# An antibody Fv against a PC4 domain protein

The binder covers a patch of strands and loops rich in charged and polar side chains. This surface belongs to a transcriptional coactivator p15 (PC4) C-terminal domain-containing protein from Eubacteriales.

Target: MSSFWDSEELLGKLPKNSREEIHIKQVVKNGKEYLDIRTFWYDPADDTYKPSQKGVTIPFEVIAELKSIIQNIKE

Starting Fv: VH: EVQLQQSGPELVKPGASVKISCKASGYTFTRHYMNWVKQSPEKSLEWIGEMDTLEGEATYNQNFKAKATLTVDQSSSTAYMQLKSLTSEDSAVYYCAREADVRILRAIFGFDVWGTGTTVTVSS VL: DIQMTQSPASLSASVGATVTITCRTSENIKKELAWYQQRQGKSPQLLVYAASNLADGVPSRFSGSGSGTQYSLKINSLQSEDVARYYCQHYKNNQFTFGGGTQLEIK

Every structure and outcome here is computed, and no binding has been measured. H: and L: mark the binder's heavy and light chains, numbered sequentially along each; unprefixed residues are the target's. Each trial modifies the reference, the best design so far.

## Trial 1: H:p.Arg31Tyr, H:p.Tyr33Pro, H:p.Leu54Pro

Problem. H:Arg31 and H:Tyr33 hydrogen-bond to Ser18 through their backbones. H:Tyr33 also rests against Asn17 and Arg19, and H:Leu54 against Lys16. Is the variant predicted to be tighter or looser?

Solution. Far looser, with no reliable placement on the target. Proline lacks a backbone NH and may distort these loops, but no single replacement can be blamed.

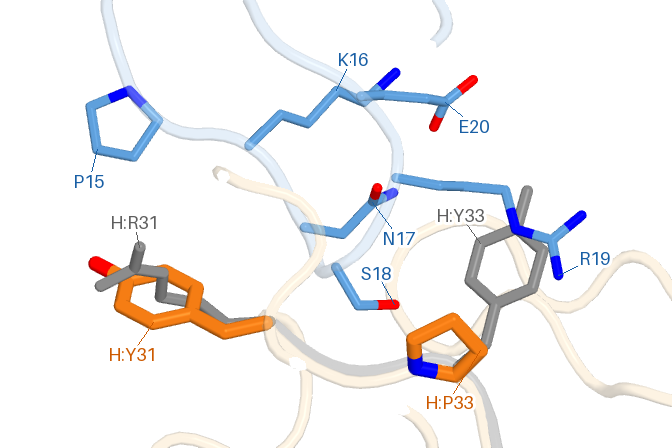
H:p.Tyr33Pro and H:p.Arg31Tyr overlaid on the reference pose near Ser18, with old side chains gray, new ones orange and target residues blue. Here and below, any dashes link polar atoms that lie close in one sampled model; some don't hold up in repeat predictions, and the text doesn't count them.

## Trial 2: H:p.Thr30Val, H:p.Tyr33Ser, L:p.Tyr91Ser

Problem. H:Thr30 grazes Lys16 and Asn17, H:Tyr33 contacts Asn17 through Arg19, and L:Tyr91 hydrogen-bonds to Arg19. What word describes the predicted effect on binding?

Solution. Decline, and a large one. The binding geometry becomes uncertain. The serines may be too short to support Arg19, though the three effects cannot be separated.

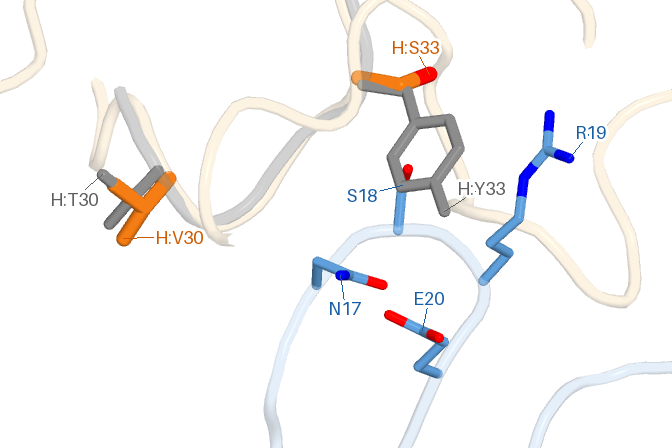
H:p.Tyr33Ser and H:p.Thr30Val overlaid on the reference pose near Asn17 and Arg19.

## Trial 3: H:p.Glu57Asp, H:p.Glu99Phe, H:p.Val102Leu

Problem. H:Glu57 forms a salt bridge with Lys54. H:Glu99 forms another with Arg19 and hydrogen-bonds to Ser18, while H:Val102 touches Ser18, Arg19 and Tyr42. Does the variant retain less predicted affinity?

Solution. Yes, far less, and no dependable complex emerges. Losing an acid beside Arg19 while adding bulk is one plausible cause.

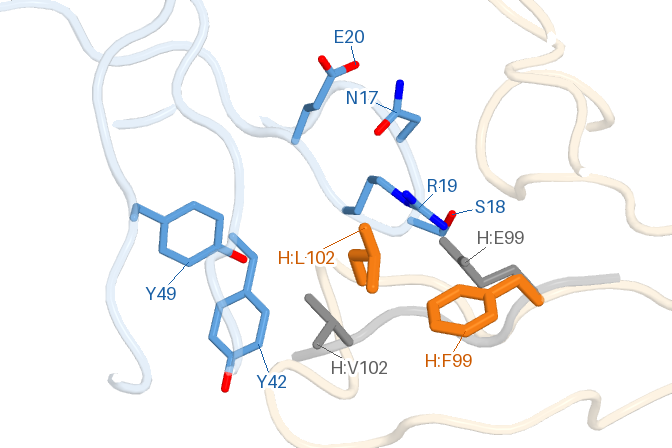
H:p.Val102Leu and H:p.Glu99Phe overlaid on the reference pose near Ser18, Arg19 and Tyr42.

## Trial 4: H:p.Tyr33Phe

Problem. H:Tyr33, in CDR-H1, lies against Asn17 and Arg19, its backbone bonded to Ser18. Without its hydroxyl, is modelled binding tighter or looser?

Solution. Neither; it roughly matches the reference, which stays. Phenylalanine keeps the same contacts, suggesting that the hydroxyl adds little.

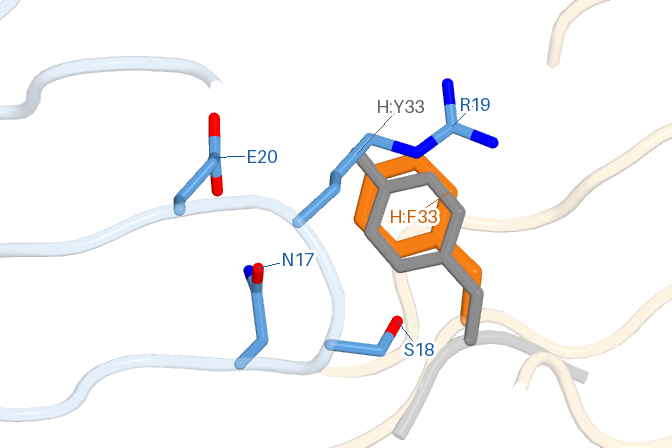
H:p.Tyr33Phe beside Asn17, Ser18 and Arg19.

## Trial 5: H:p.Tyr33Ile

Problem. The same ring against Asn17 and Arg19 gives way to a branched aliphatic side chain. What is the predicted consequence?

Solution. Improvement, and this becomes the reference. H:Ile33 keeps the Ser18 bond and Arg19 packing but leaves Asn17. New hydrogen bonds join H:Arg103 to the Glu20 backbone and L:Glu32 to the Ala45 backbone. A smaller hydrophobic residue may let other loops settle closer.

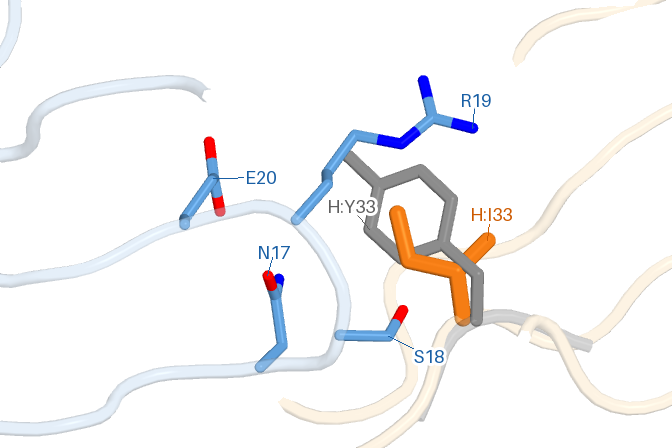
H:p.Tyr33Ile beside Asn17, Ser18 and Arg19.

## Trial 6: H:p.Arg31Asn, L:p.Tyr91Arg, L:p.Phe96Leu

Problem. H:Arg31 bonds backbone to backbone with Ser18. In CDR-L3, L:Tyr91 hydrogen-bonds to Arg19, which L:Phe96 brushes. Does the variant retain less computed affinity?

Solution. Yes, much less, and its placement is unresolved. L:Arg91 could repel Arg19, although the other replacements may contribute.

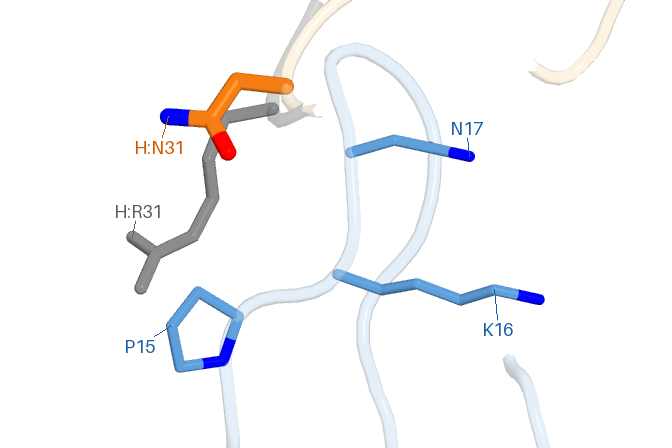
H:p.Arg31Asn near Pro15, Lys16 and Asn17.

## Trial 7: H:p.Ile33Gln

Problem. H:Ile33 leans on Arg19 and bonds to Ser18 through its backbone. Is the glutamine variant expected to bind more tightly or more loosely?

Solution. Far more loosely, without a trustworthy pose. A flexible polar side chain probably substitutes poorly for hydrophobic packing against Arg19.

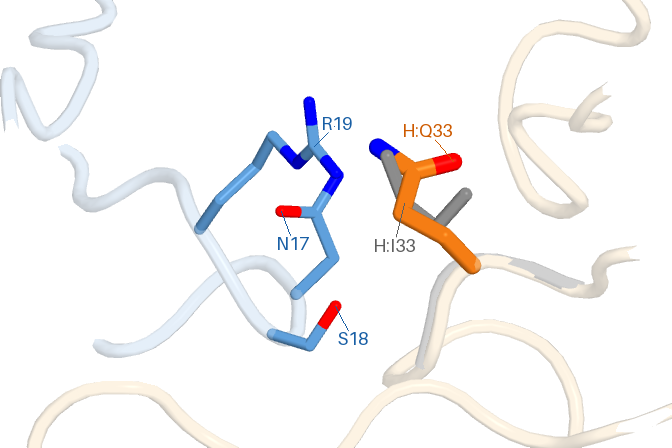
H:p.Ile33Gln beside Ser18 and Arg19.

## Trial 8: H:p.Asp52Tyr, H:p.Leu105Ile, H:p.Ile108Val

Problem. H:Asp52, in CDR-H2, sits near the similarly charged Glu20. In CDR-H3, H:Leu105 makes no lasting contact and H:Ile108 skims Tyr42 and Pro44. What word sums up the predicted effect?

Solution. Improvement; all three replacements enter the reference. H:Tyr52 hydrogen-bonds to Arg19 and lies against Glu20, while H:Ile105 and H:Val108 remain peripheral. H:Glu99 gains packing with Arg19, H:Leu54 loses its packing with Lys16, and H:Glu55 loses a salt bridge to Lys54 and nears Glu20. Removing the H:Asp52 repulsion is a likely contributor, but is not tested alone.

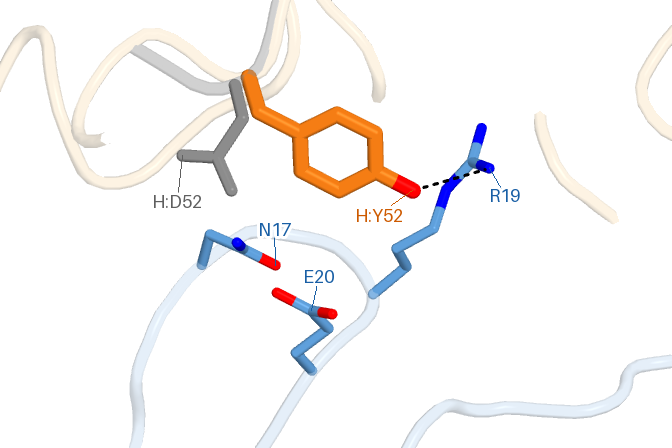
H:p.Asp52Tyr beside Arg19 and Glu20.

## Trial 9: H:p.Glu50Tyr

Problem. H:Glu50, in CDR-H2, forms a salt bridge with Arg19. Does the tyrosine variant retain less predicted affinity?

Solution. Yes, far less. The ring touches Arg19 but cannot pair with its charge. H:Tyr52 also loses its bond to Arg19, and H:Glu99 its contacts with Ser18, so the salt bridge appears to organize its surroundings.

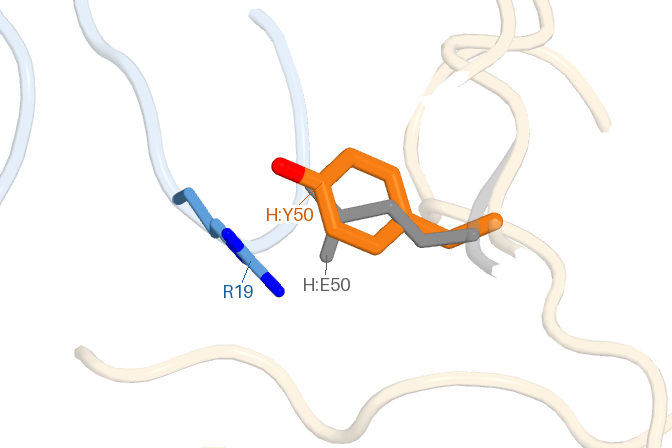
H:p.Glu50Tyr beside Arg19.

## Trial 10: H:p.Leu54Arg

Problem. H:Leu54, in CDR-H2, now only grazes Lys16. Does arginine make modelled binding tighter or looser?

Solution. Much looser, with no convincing arrangement of the complex. Repulsion from Lys16 may be responsible, since charges interact without close packing.

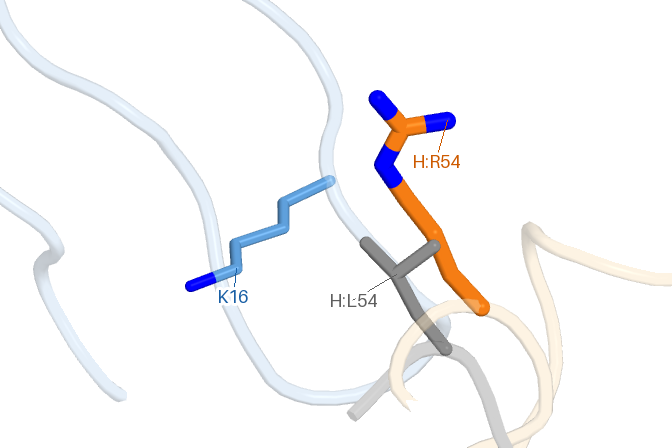
H:p.Leu54Arg beside Lys16.

## Trial 11: H:p.Ala107Gly

Problem. H:Ala107, in CDR-H3, hydrogen-bonds to Tyr42 through its backbone. What is predicted when its methyl group goes?

Solution. Improvement, and the glycine is carried forward. The same bond persists, so contacts do not explain the gain. Glycine may allow a less strained loop.

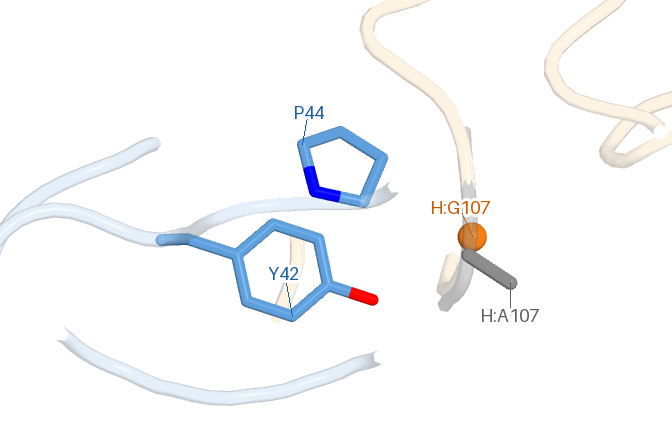
H:p.Ala107Gly near Tyr42 and Pro44.

## Trial 12: H:p.Tyr52Phe

Problem. H:Tyr52 hydrogen-bonds to Arg19. Is the phenylalanine variant predicted to be tighter or looser?

Solution. Neither appreciably, and tyrosine stays. Phenylalanine only brushes Asn17, Arg19 and Glu20, which suggests that the hydrogen bond is dispensable.

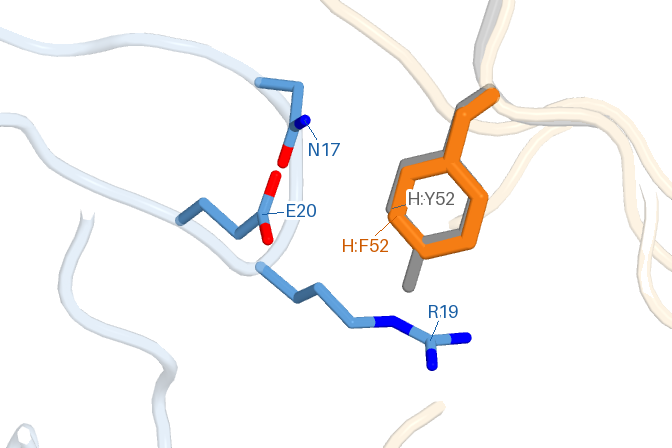
H:p.Tyr52Phe beside Asn17, Arg19 and Glu20.

## Trial 13: H:p.Arg106Phe

Problem. H:Arg106, in CDR-H3, forms a salt bridge with Asp47. What word describes the computed effect of phenylalanine here?

Solution. Decline, a steep one, leaving the pose uncertain. A neutral ring cannot replace the charge pair and probably suits this acidic stretch poorly.

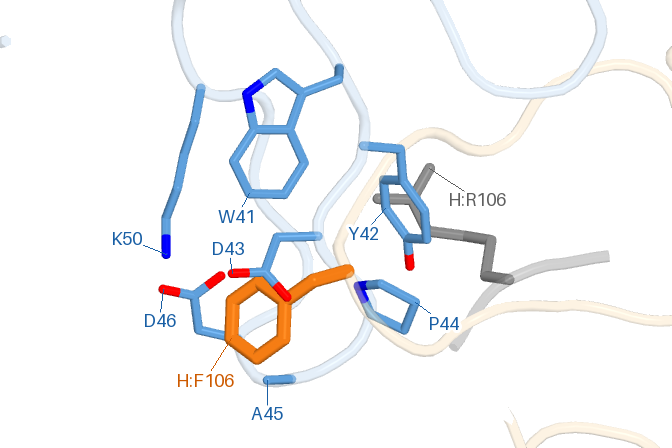
H:p.Arg106Phe overlaid on the reference pose near Tyr42, Asp43 and Asp46.

## Trial 14: H:p.Tyr52Arg

Problem. H:Tyr52, hydrogen-bonded to Arg19, gives way to a positive side chain. Does the variant retain less predicted affinity?

Solution. No, about the same, and the reference stands. H:Arg52 forms a salt bridge with Glu20 but approaches the positive Arg19 and Lys54, while H:Ile33 gains contact with Asn17. Attraction and repulsion may cancel.

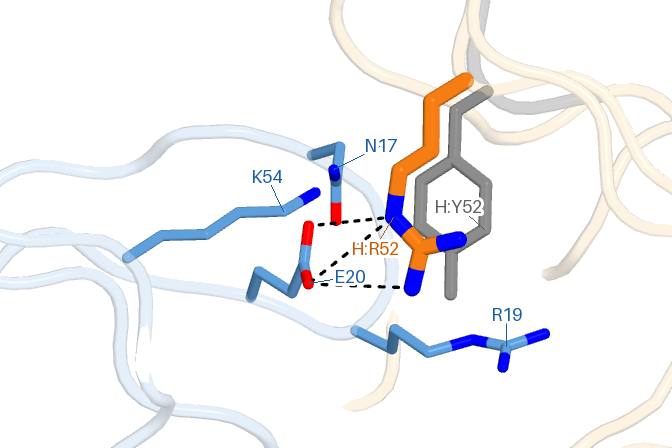
H:p.Tyr52Arg among Arg19, Glu20 and Lys54.

## Trial 15: H:p.Ile33Asp

Problem. H:Ile33 meets Arg19 with its side chain and Ser18 with its backbone. Does an acid here make predicted binding tighter or looser?

Solution. Far looser, with no reliable placement. Despite Arg19's charge, this position seems to need hydrophobic packing, and H:Glu50 and H:Glu99 already supply acids.

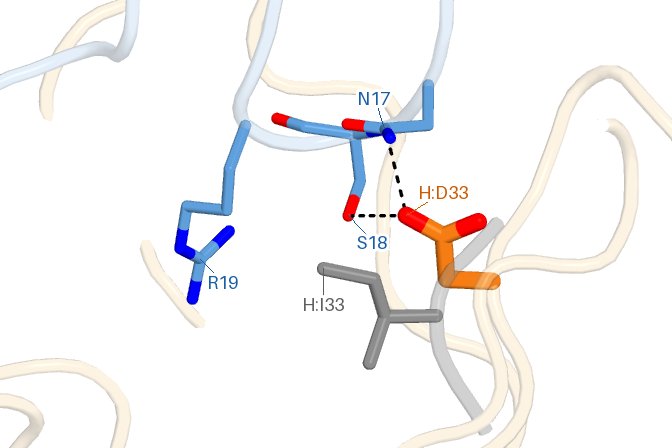
H:p.Ile33Asp beside Ser18 and Arg19.

## The resulting design

The overall best, from trial 11, carries H:p.Tyr33Ile, H:p.Asp52Tyr, H:p.Leu105Ile, H:p.Ala107Gly and H:p.Ile108Val. It is predicted to bind far better than the start, with a confidently modelled interface.

Final Fv: VH: EVQLQQSGPELVKPGASVKISCKASGYTFTRHIMNWVKQSPEKSLEWIGEMYTLEGEATYNQNFKAKATLTVDQSSSTAYMQLKSLTSEDSAVYYCAREADVRIIRGVFGFDVWGTGTTVTVSS VL: DIQMTQSPASLSASVGATVTITCRTSENIKKELAWYQQRQGKSPQLLVYAASNLADGVPSRFSGSGSGTQYSLKINSLQSEDVARYYCQHYKNNQFTFGGGTQLEIK

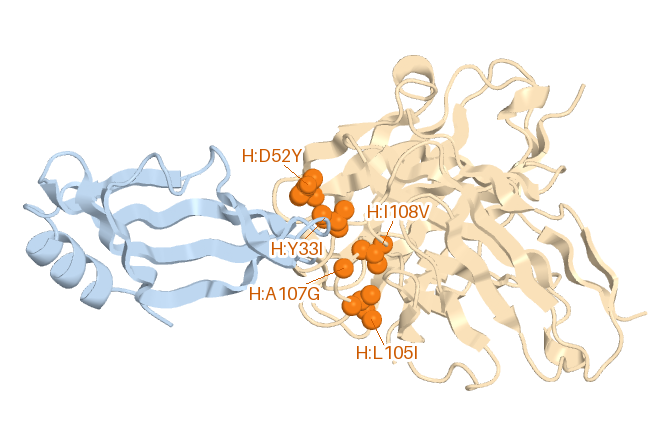
The whole final complex, target pale blue and binder pale orange, with side chains that differ from the start as orange spheres.

## What this target wants

The predictions favor a binder built around the Ser18–Arg19 loop. H:Glu50 and H:Glu99 pair with Arg19, L:Tyr91 hydrogen-bonds to it, and H:Ile33, H:Val102 and H:Phe109 pack around it. The backbones of H:Arg31, H:Ile33 and H:Val102 hold Ser18. Farther out, opposite charges meet: H:Glu55 with Lys16, H:Glu57 with Lys54, H:Arg103 with Glu21 and H:Arg106 with Asp47.

They also favor a hydrophobic side chain at H:33, with isoleucine ahead of the aromatics tried, and glycine over alanine at H:107. H:52 accepts tyrosine, phenylalanine or arginine about equally. The single replacements argue against glutamine or aspartate at H:33, arginine at H:54, and trading the charges of H:Glu50 or H:Arg106 for aromatic rings.